# Side-chain preferences of a nanobody modelled against a DUF5655 domain-containing protein

A methionine lay at the heart of the modelled binding site on the target, a DUF5655 domain-containing protein from unclassified Cenarchaeum. Nonpolar nanobody side chains gathered around it, while a tryptophan and several basic residues extended the target surface. All structures and effects on binding described here were computed rather than measured.

Target sequence: MNSFELFRSRCDSKAQVHIDRTRRFCLSLGDSVVESVRAHRIVYGKGMTMRWFVDVCPGEDSTTIKIQQGRRDEPLIVVIPYKDDISAVFPQIKTAYCTLH

Starting nanobody sequence: EVQLVESGGGLVQPGGSLRLSCAASGRTSSIEIMAWYRQAPGKGRELVAGISNNGKTFYADSVKGRFTISRDNAKNTLYLQMNSLRPEDTAVYYCVASVYDPDNDDDDDLGDKQYWGQGTLVTVSS

Structure prediction before any mutation:
């Protein structure tokens, strides 16, 4: 079982929906997208910049998405309750991916 | 902390080949991405190629088809096979590792801890 599958197996079914959809979206952004599965979150990076653009952290009632804006900027933090569609944050993730250098 | 030592640079004619090596030591289990950067005289550093710990590779457009990155995880060694070398490939080549430190509760939100080698010079000239 790869590291994503192990992480996923520890999540409840609601969190699984959020992380599955976000993973599919992030990996679709480009061939150089890299995934790092950590203890409590999954981060996605733009390989050609060696910079991470989004942090996906499932919690008890919601998924917290942290989005890199710039080298000197605070990340944008978006909290998506499990009752809501995680895709609402995807445009902001795409913007971060496209502008990251 | 991670230490990186590059080797394999040298003088080569256009069209020739070189293989660079980077030996990693220290807390190498924390490395998530390894990459080669290069810096030509009077220019900024640029990424050449990288490889993630799950084997995904990525390349600058200027080297695609000519350079191949690979990693031997058992030896903690990164390689760059450079074929069809051109004068514009002349640069100091640096090994770089991006690491995740699980002991740092206040780590940078999106992880940008990088360790750099001292570099190895590649000169492509007739």
């Amino acid at each position: 079982m790869n590291s994503f599958e192990l992480f996923r197996s520890r999540c409840d079914s609601k969190a699984q929906v959020h992380i599955d959809r976000t993973r599919r979206f992030c990996l679709s952004l480009g061939d150089s997208v890299v995934e790092s599965v950590r203890a409590h979150r999954i981060v996605y990076g733009k390989g050609m910049t060696m910079r991470w653009f989004v942090d996906v952290c499932p919690g008890e009632d919601s998924t917290t998405i942290k989005i890199q804006q710039g080298r000197r900027d605070e990340p944008l933090i978006v909290v998506i309750p499990y009752k809501d569609d995680i895709s609402a944050v995807f445009p902001q993730i795409k913007t971060a991916y496209c502008t990251l250098h | 902390e991670v230490q990186l030592v590059e080797s394999g640079g040298g003088l080569v004619q256009p069209g020739g080949s070189l293989r660079l090596s980077c030996a990693a030591s220290g807390r190498t289990s924390s490395i998530e991405i390894m990459a080669w950067y290069r810096q030509a005289p009077g220019k900024g550093r640029e990424l050449v190629a990288g490889i993630s710990n799950n084997g995904k590779t990525f390349y600058a457009d200027s080297v695609k088809g000519r350079f191949t990155i690979s990693r031997d995880n058992a030896k903690n060694t990164l390689y760059l096979q450079m074929n069809s070398l051109r004068p514009e490939d002349t640069a100091v080549y640096y090994c770089v590792a991006s690491v995740y430190d699980p002991d740092n509760d206040d780590d940078d939100d999106l992880g940008d801890k990088q360790y750099w080698g001292q570099g190895t010079l590649v000169t492509v000239s007739s």

Numbering runs sequentially along each chain, not by an antibody scheme. Initially, target M50 was surrounded by nanobody I33 and A35 of CDR1, framework residues Y37 and L47, and V96 of CDR3. Nanobody I33 and L110 lay against target W52, and nanobody E32 formed a salt bridge with target R38. All mutations were made in the nanobody, and each variant was compared with the best design so far, termed the reference.

## L110Y

Relative to the reference, L110Y weakened the predicted interaction. This CDR3 leucine had rested against target W52, D55 and Q68, whereas tyrosine met D55 and K66. Losing the nonpolar contact with tryptophan may have outweighed a new hydrogen bond from nanobody K56 to the backbone of target V33. The mutation was not kept.

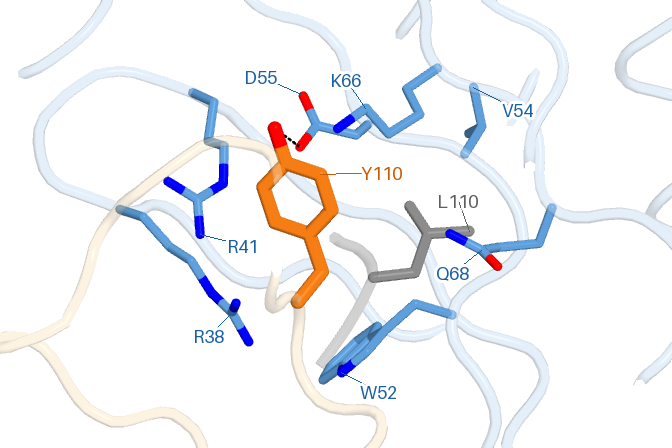
L110Y near target W52, D55, K66 and Q68, with the old side chain in gray, the new one in orange and target residues in blue. Only one of the repeated predictions is pictured each time, with dashes for its possible hydrogen bonds; some don't hold up in repeat predictions, and the text doesn't count them.

## A35S and L110F

Predicted binding strength for the A35S and L110F variant was far lower than for the reference. Nanobody A35 had touched target M50, and L110 the patch around target W52, but the variant could not be placed reliably. A polar hydroxyl may be unwelcome beside methionine, although neither mutation was isolated. Both were discarded.

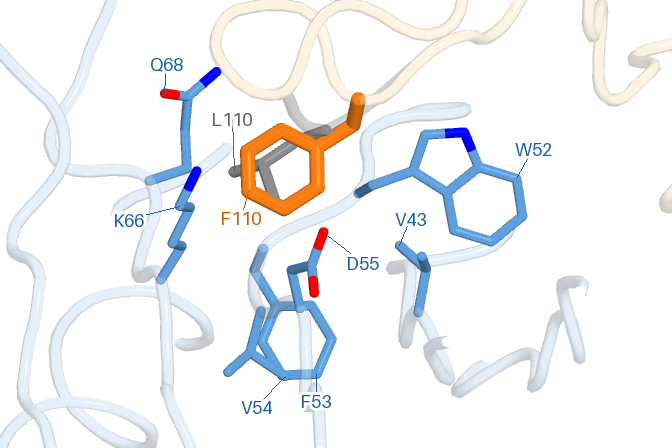
L110F with target W52, F53, V54, D55 and Q68.

## F58Q and L110F

When F58Q was combined with L110F, modelled binding dropped sharply, and the reference stood. In CDR2, F58 had covered target S32, V34, G47 and M48, a surface that plausibly suits an aromatic ring better than a polar amide. No dependable arrangement of the complex emerged, and the loss could not be divided between the mutations.

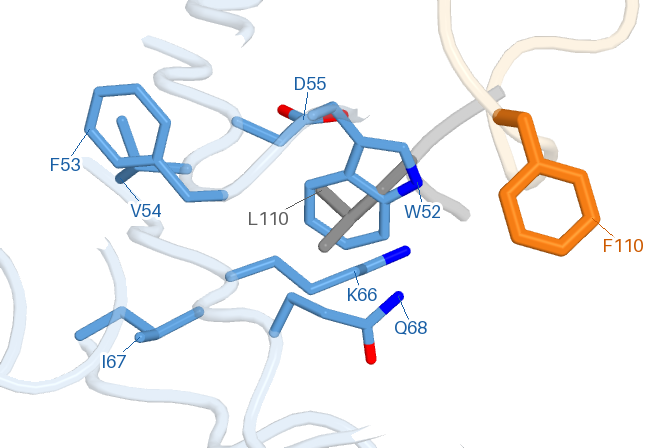
L110F beside target W52, D55, K66, I67 and Q68.

## Y59F and L110Y

Y59F with L110Y yielded a binder expected to grip the target about as firmly as the reference, which was retained. Either ring at CDR2 position 59 only grazed target M48. Here nanobody Y110 lay against target W52, a contact missing with L110Y alone. That might explain the milder result, but the contacts did not reveal how Y59F contributed.

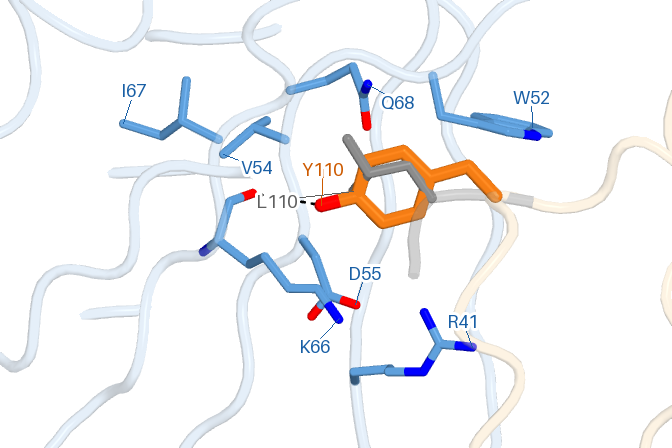
L110Y among target R41, W52, D55, K66 and Q68.

## I33T and G111R

Together, I33T and G111R made the computed interaction much weaker and were set aside. Nanobody I33 had spanned target M50 and W52, while G111 in CDR3 had merely brushed that tryptophan. Threonine offers less nonpolar surface, and arginine adds bulk and charge near a basic patch, but without a reliable structure both explanations remained tentative.

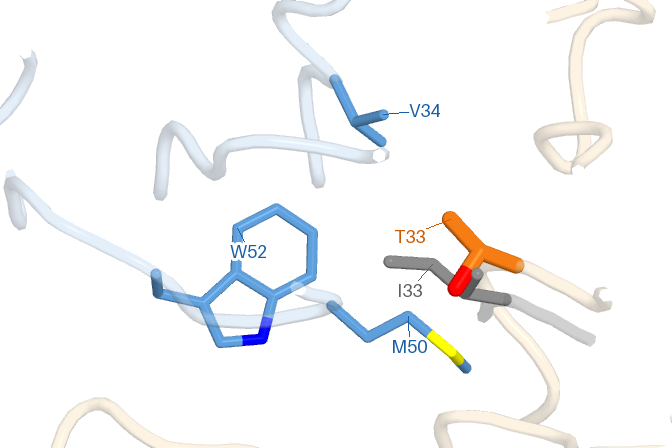
I33T with target V34, M50 and W52.

## D107S and D112N

For the D107S and D112N variant, predicted binding strength was far higher than for the reference. In CDR3, position 107 moved from the fringe of target R41 to glancing contact with target Q68, D73, E74 and P75. Position 112, previously without a steady partner, settled against target W52. Nanobody D109 also gained a salt bridge with target R51, the L110 backbone hydrogen-bonded to target R38, and E32 nestled against target S36.

Removing two charges from a very acidic loop may have eased internal repulsion and let it seat better, though the share of each mutation was unknown. This variant became the reference.

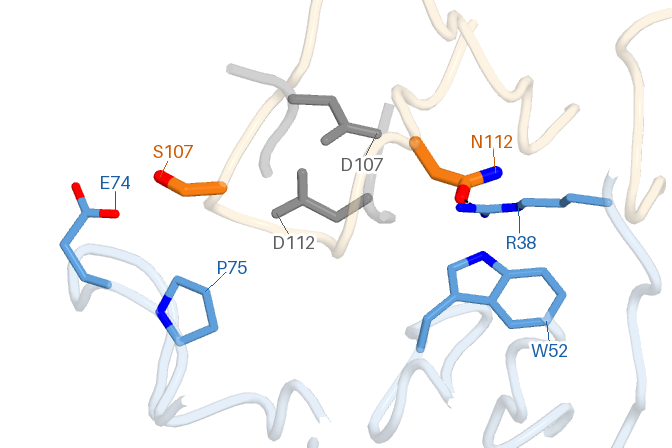
D107S and D112N with target R38, W52, E74 and P75, the old binder superimposed on the new pose.

## V96W and Y100R

With V96W and Y100R in CDR3, modelled binding fell steeply, and neither was kept. Valine had touched target M50, whereas tryptophan met M48 in a shifted complex. Position 100 stayed against target R38, but nanobody E32 lost its salt bridge to that arginine, and both E32 and I33 left target W52. Crowding near the methionine or repulsion between arginines could have been responsible.

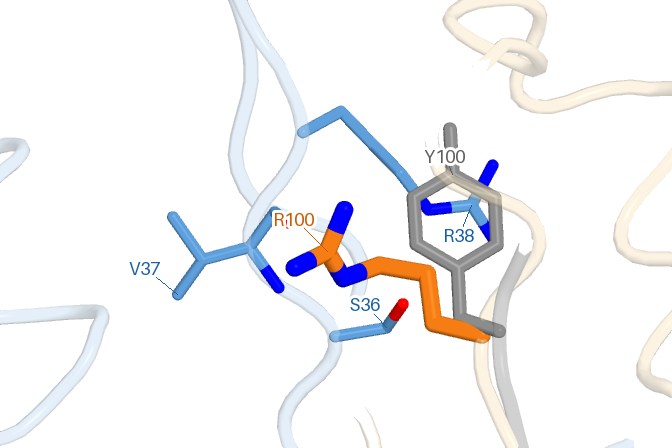
Y100R with target S36, V37 and R38, the old binder overlaid on the new pose.

## S107D and N112P

S107D with N112P gave a binder predicted to hold the target far less firmly, so the reference was unchanged. The restored aspartate only skimmed target R41 and D55, and proline loosened the contact with target W52. Nanobody D109 lost its salt bridge to target R51, although D105 gained one to target R41. Either the returning charge or the rigidity of proline may have unsettled CDR3.

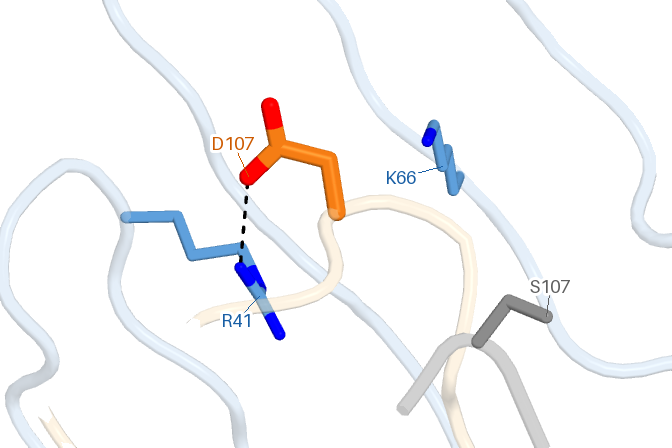
S107D with target R41 and K66, the old binder laid onto the new pose.

## E32N

E32N greatly weakened the predicted interaction and was rejected. The CDR1 glutamate had paired with target R38 and lain against S36 and W52, but asparagine preserved only a hydrogen bond to S36. The nanobody shifted, pulling its I33 off target W52 and its A35 and Y37 off target M50. The charge and reach of glutamate therefore appeared to help position the nonpolar core.

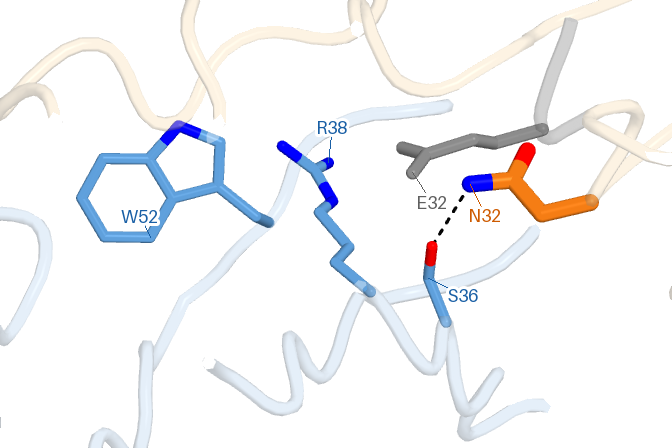
E32N beside target S36, R38 and W52.

## Y59T

Computed binding strength for Y59T was far below that of the reference, so tyrosine stayed. Both side chains scarcely reached target M48, leaving the loss unexplained by direct contact. Elsewhere, nanobody I33 left target W52 and L110 left target V54, while D105 gained bonds to target R41. Since phenylalanine had been tolerated alongside L110Y, an aromatic ring here may support the nanobody's own structure.

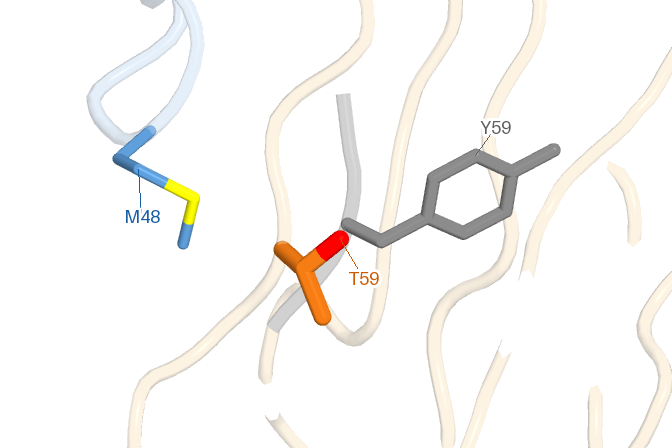
Y59T next to target M48.

## I33L and L110F

On introducing I33L and L110F, modelled binding held about steady, and the pair was not adopted. Leucine reproduced the contacts of isoleucine with target V34, M50 and W52. Phenylalanine kept the backbone hydrogen bond to target R38 and the packing against W52, F53 and V54, and also reached D55, K66, Q68 and P75. The wider footprint brought no net gain, but showed that F110 could be accommodated in this background.

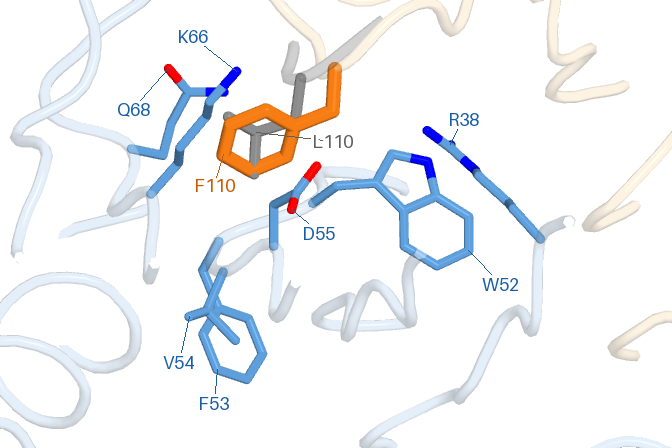
L110F among target R38, W52, F53, V54, D55, K66 and Q68.

## N54Q

N54Q yielded a binder expected to grip the target more firmly, and it became the reference. At this CDR2 position, asparagine had grazed target E35, and the longer glutamine also brushed S3. Such light contacts hardly explained the gain, which may have been indirect: nanobody N112 acquired a hydrogen bond to the backbone of target M50 and L110 reached target D55, although I33 left target V34.

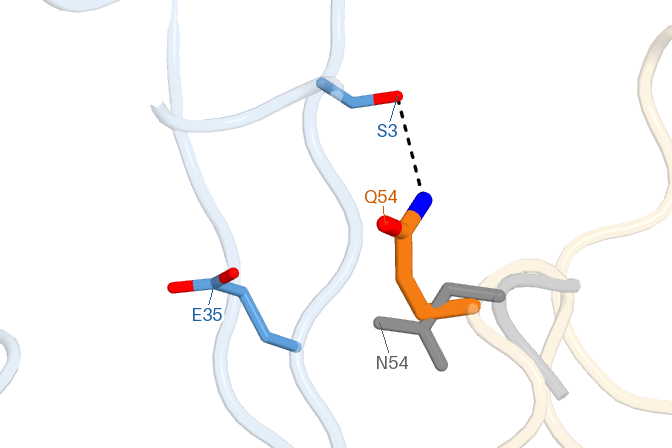
N54Q with target S3 and E35.

## F58D and G111A

Relative to this reference, F58D with G111A made the predicted interaction much weaker, and both were dropped. Aspartate retained target M48 but lost V34 and G47, while alanine gave up glycine's faint contact with target R38. The complex shifted, separating nanobody A35, Y37 and L47 from target M50. A charge on a largely nonpolar surface was a plausible cause, as was reduced flexibility in CDR3.

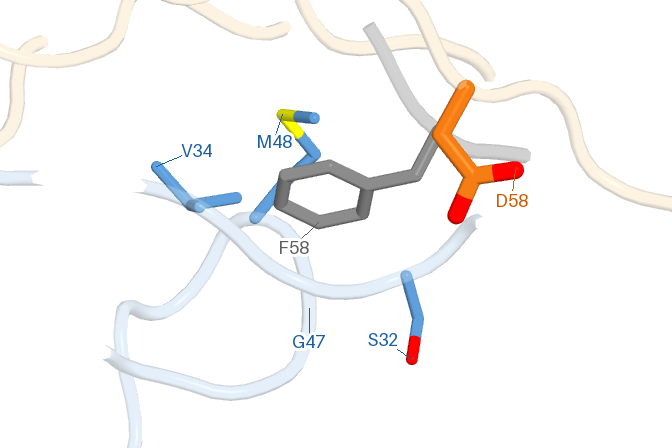
F58D with target S32, V34, G47 and M48.

## D106E and D108E

Predicted binding strength for the D106E and D108E variant was far lower, leaving the reference in place. In CDR3, D106 had formed salt bridges with target R41 and K66, whereas E106 found no stable partner. Position 108 went from skimming target R71 to resting on R71 and R72, and the nanobody L110 backbone lost its bond to target R38. As charge was conserved, side-chain length probably mattered at one or both positions.

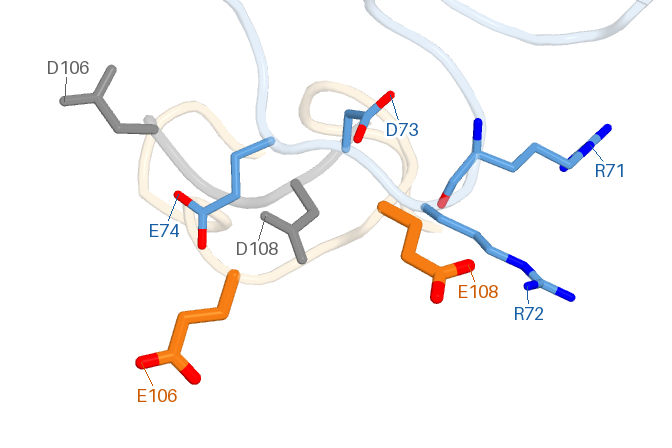
D108E and D106E with target R71, R72, D73 and E74, the old binder superimposed on the new pose.

## G111Y

With G111Y, modelled binding dropped steeply, and glycine was retained. Glycine had only brushed target R38, while tyrosine lay against target Q68 and hydrogen-bonded to it. However, the nanobody moved, its D109 losing target R51 and Q68 and its V96 losing target M50. The large ring seemed to make its own contacts at the expense of more valuable ones.

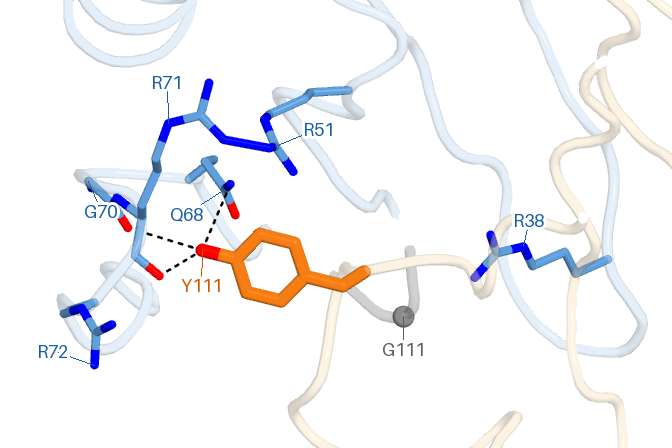
G111Y near target R38, R51, Q68 and R71.

## D109I

D109I produced a binder predicted to hold on about as firmly as the reference, and it was not carried forward. The CDR3 aspartate's bonds to target R51 and Q68 gave way to packing against D55 and K66. A backbone hydrogen bond to target R38 passed from nanobody position 110 to 109. The new contacts apparently compensated for the old.

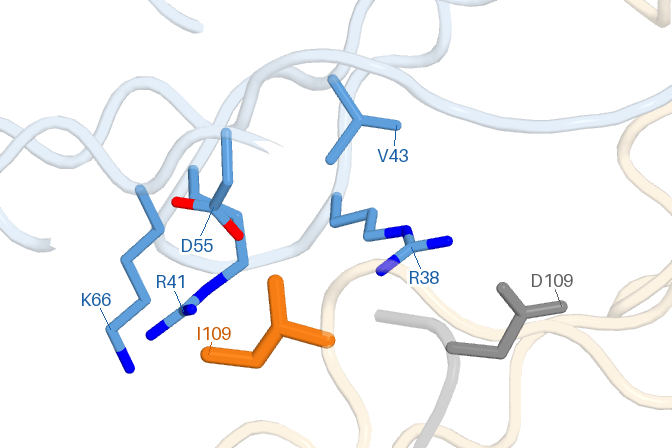
D109I with target R38, R41, V43, D55 and K66, the old binder overlaid on the new pose.

## E32D and I33K

E32D with I33K made the computed interaction far weaker, and neither was kept. No trustworthy placement of the nanobody was obtained. The shorter aspartate may have struggled to reach target S36 and R38, while lysine brought a charge where isoleucine had met target M50 and W52. These possibilities could not be separated.

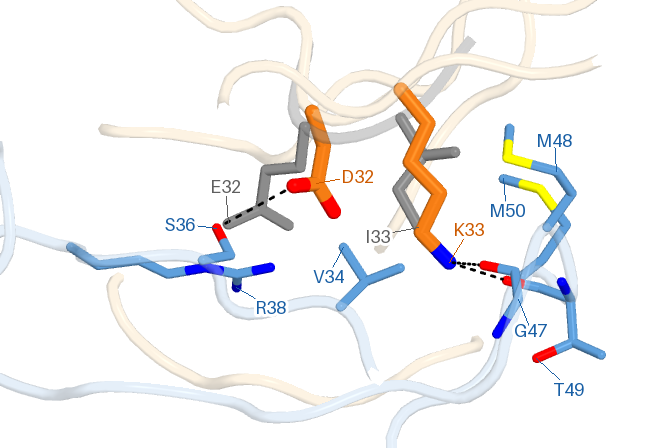
E32D and I33K with target V34, S36, R38, M48 and M50.

## What the target favored

The best design carried N54Q, D107S and D112N. It was predicted to bind far better than the starting nanobody, and its interface was modelled with confidence.

Final sequence: EVQLVESGGGLVQPGGSLRLSCAASGRTSSIEIMAWYRQAPGKGRELVAGISNQGKTFYADSVKGRFTISRDNAKNTLYLQMNSLRPEDTAVYYCVASVYDPDNDDSDDLGNKQYWGQGTLVTVSS

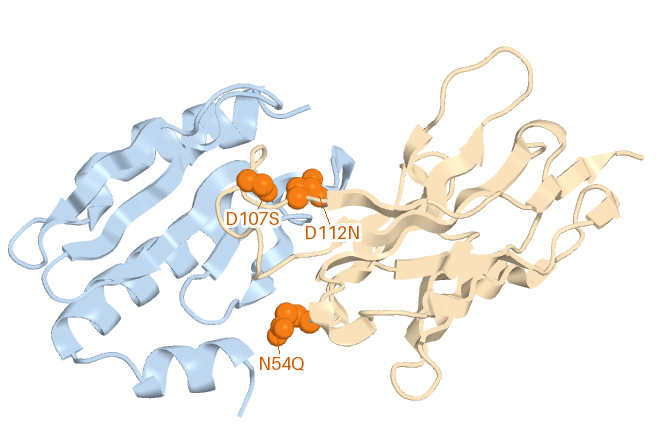
The whole final complex, with the target in pale blue, the nanobody in pale orange and the side chains changed by N54Q, D107S and D112N as orange spheres.

The predictions favored a nonpolar enclosure for target M50, built from nanobody I33, A35, Y37, L47 and V96, with aromatic F58 covering target V34, G47 and M48. Target W52 was well served by aliphatic residues at nanobody position 33 and leucine at 110, where aromatic replacements brought no advantage.

Around this core, the models favored precisely placed acids: nanobody E32 against target R38, D105 against target R41, and D106 against target R41 and K66. Neutral serine and asparagine were preferred as a pair at nanobody positions 107 and 112, while 109 accepted aspartate or isoleucine. Nanobody Q54, an aromatic residue at 59 and G111 were favored despite little direct contact.

The predictions argued against shortening and neutralizing E32, removing the ring at 59 or adding bulk at 111. On the less certain evidence of paired mutations, they also disfavored polar or charged residues at 33, 35 and 58, tryptophan at 96 with arginine at 100, proline at 112, and longer acids at 106 and 108.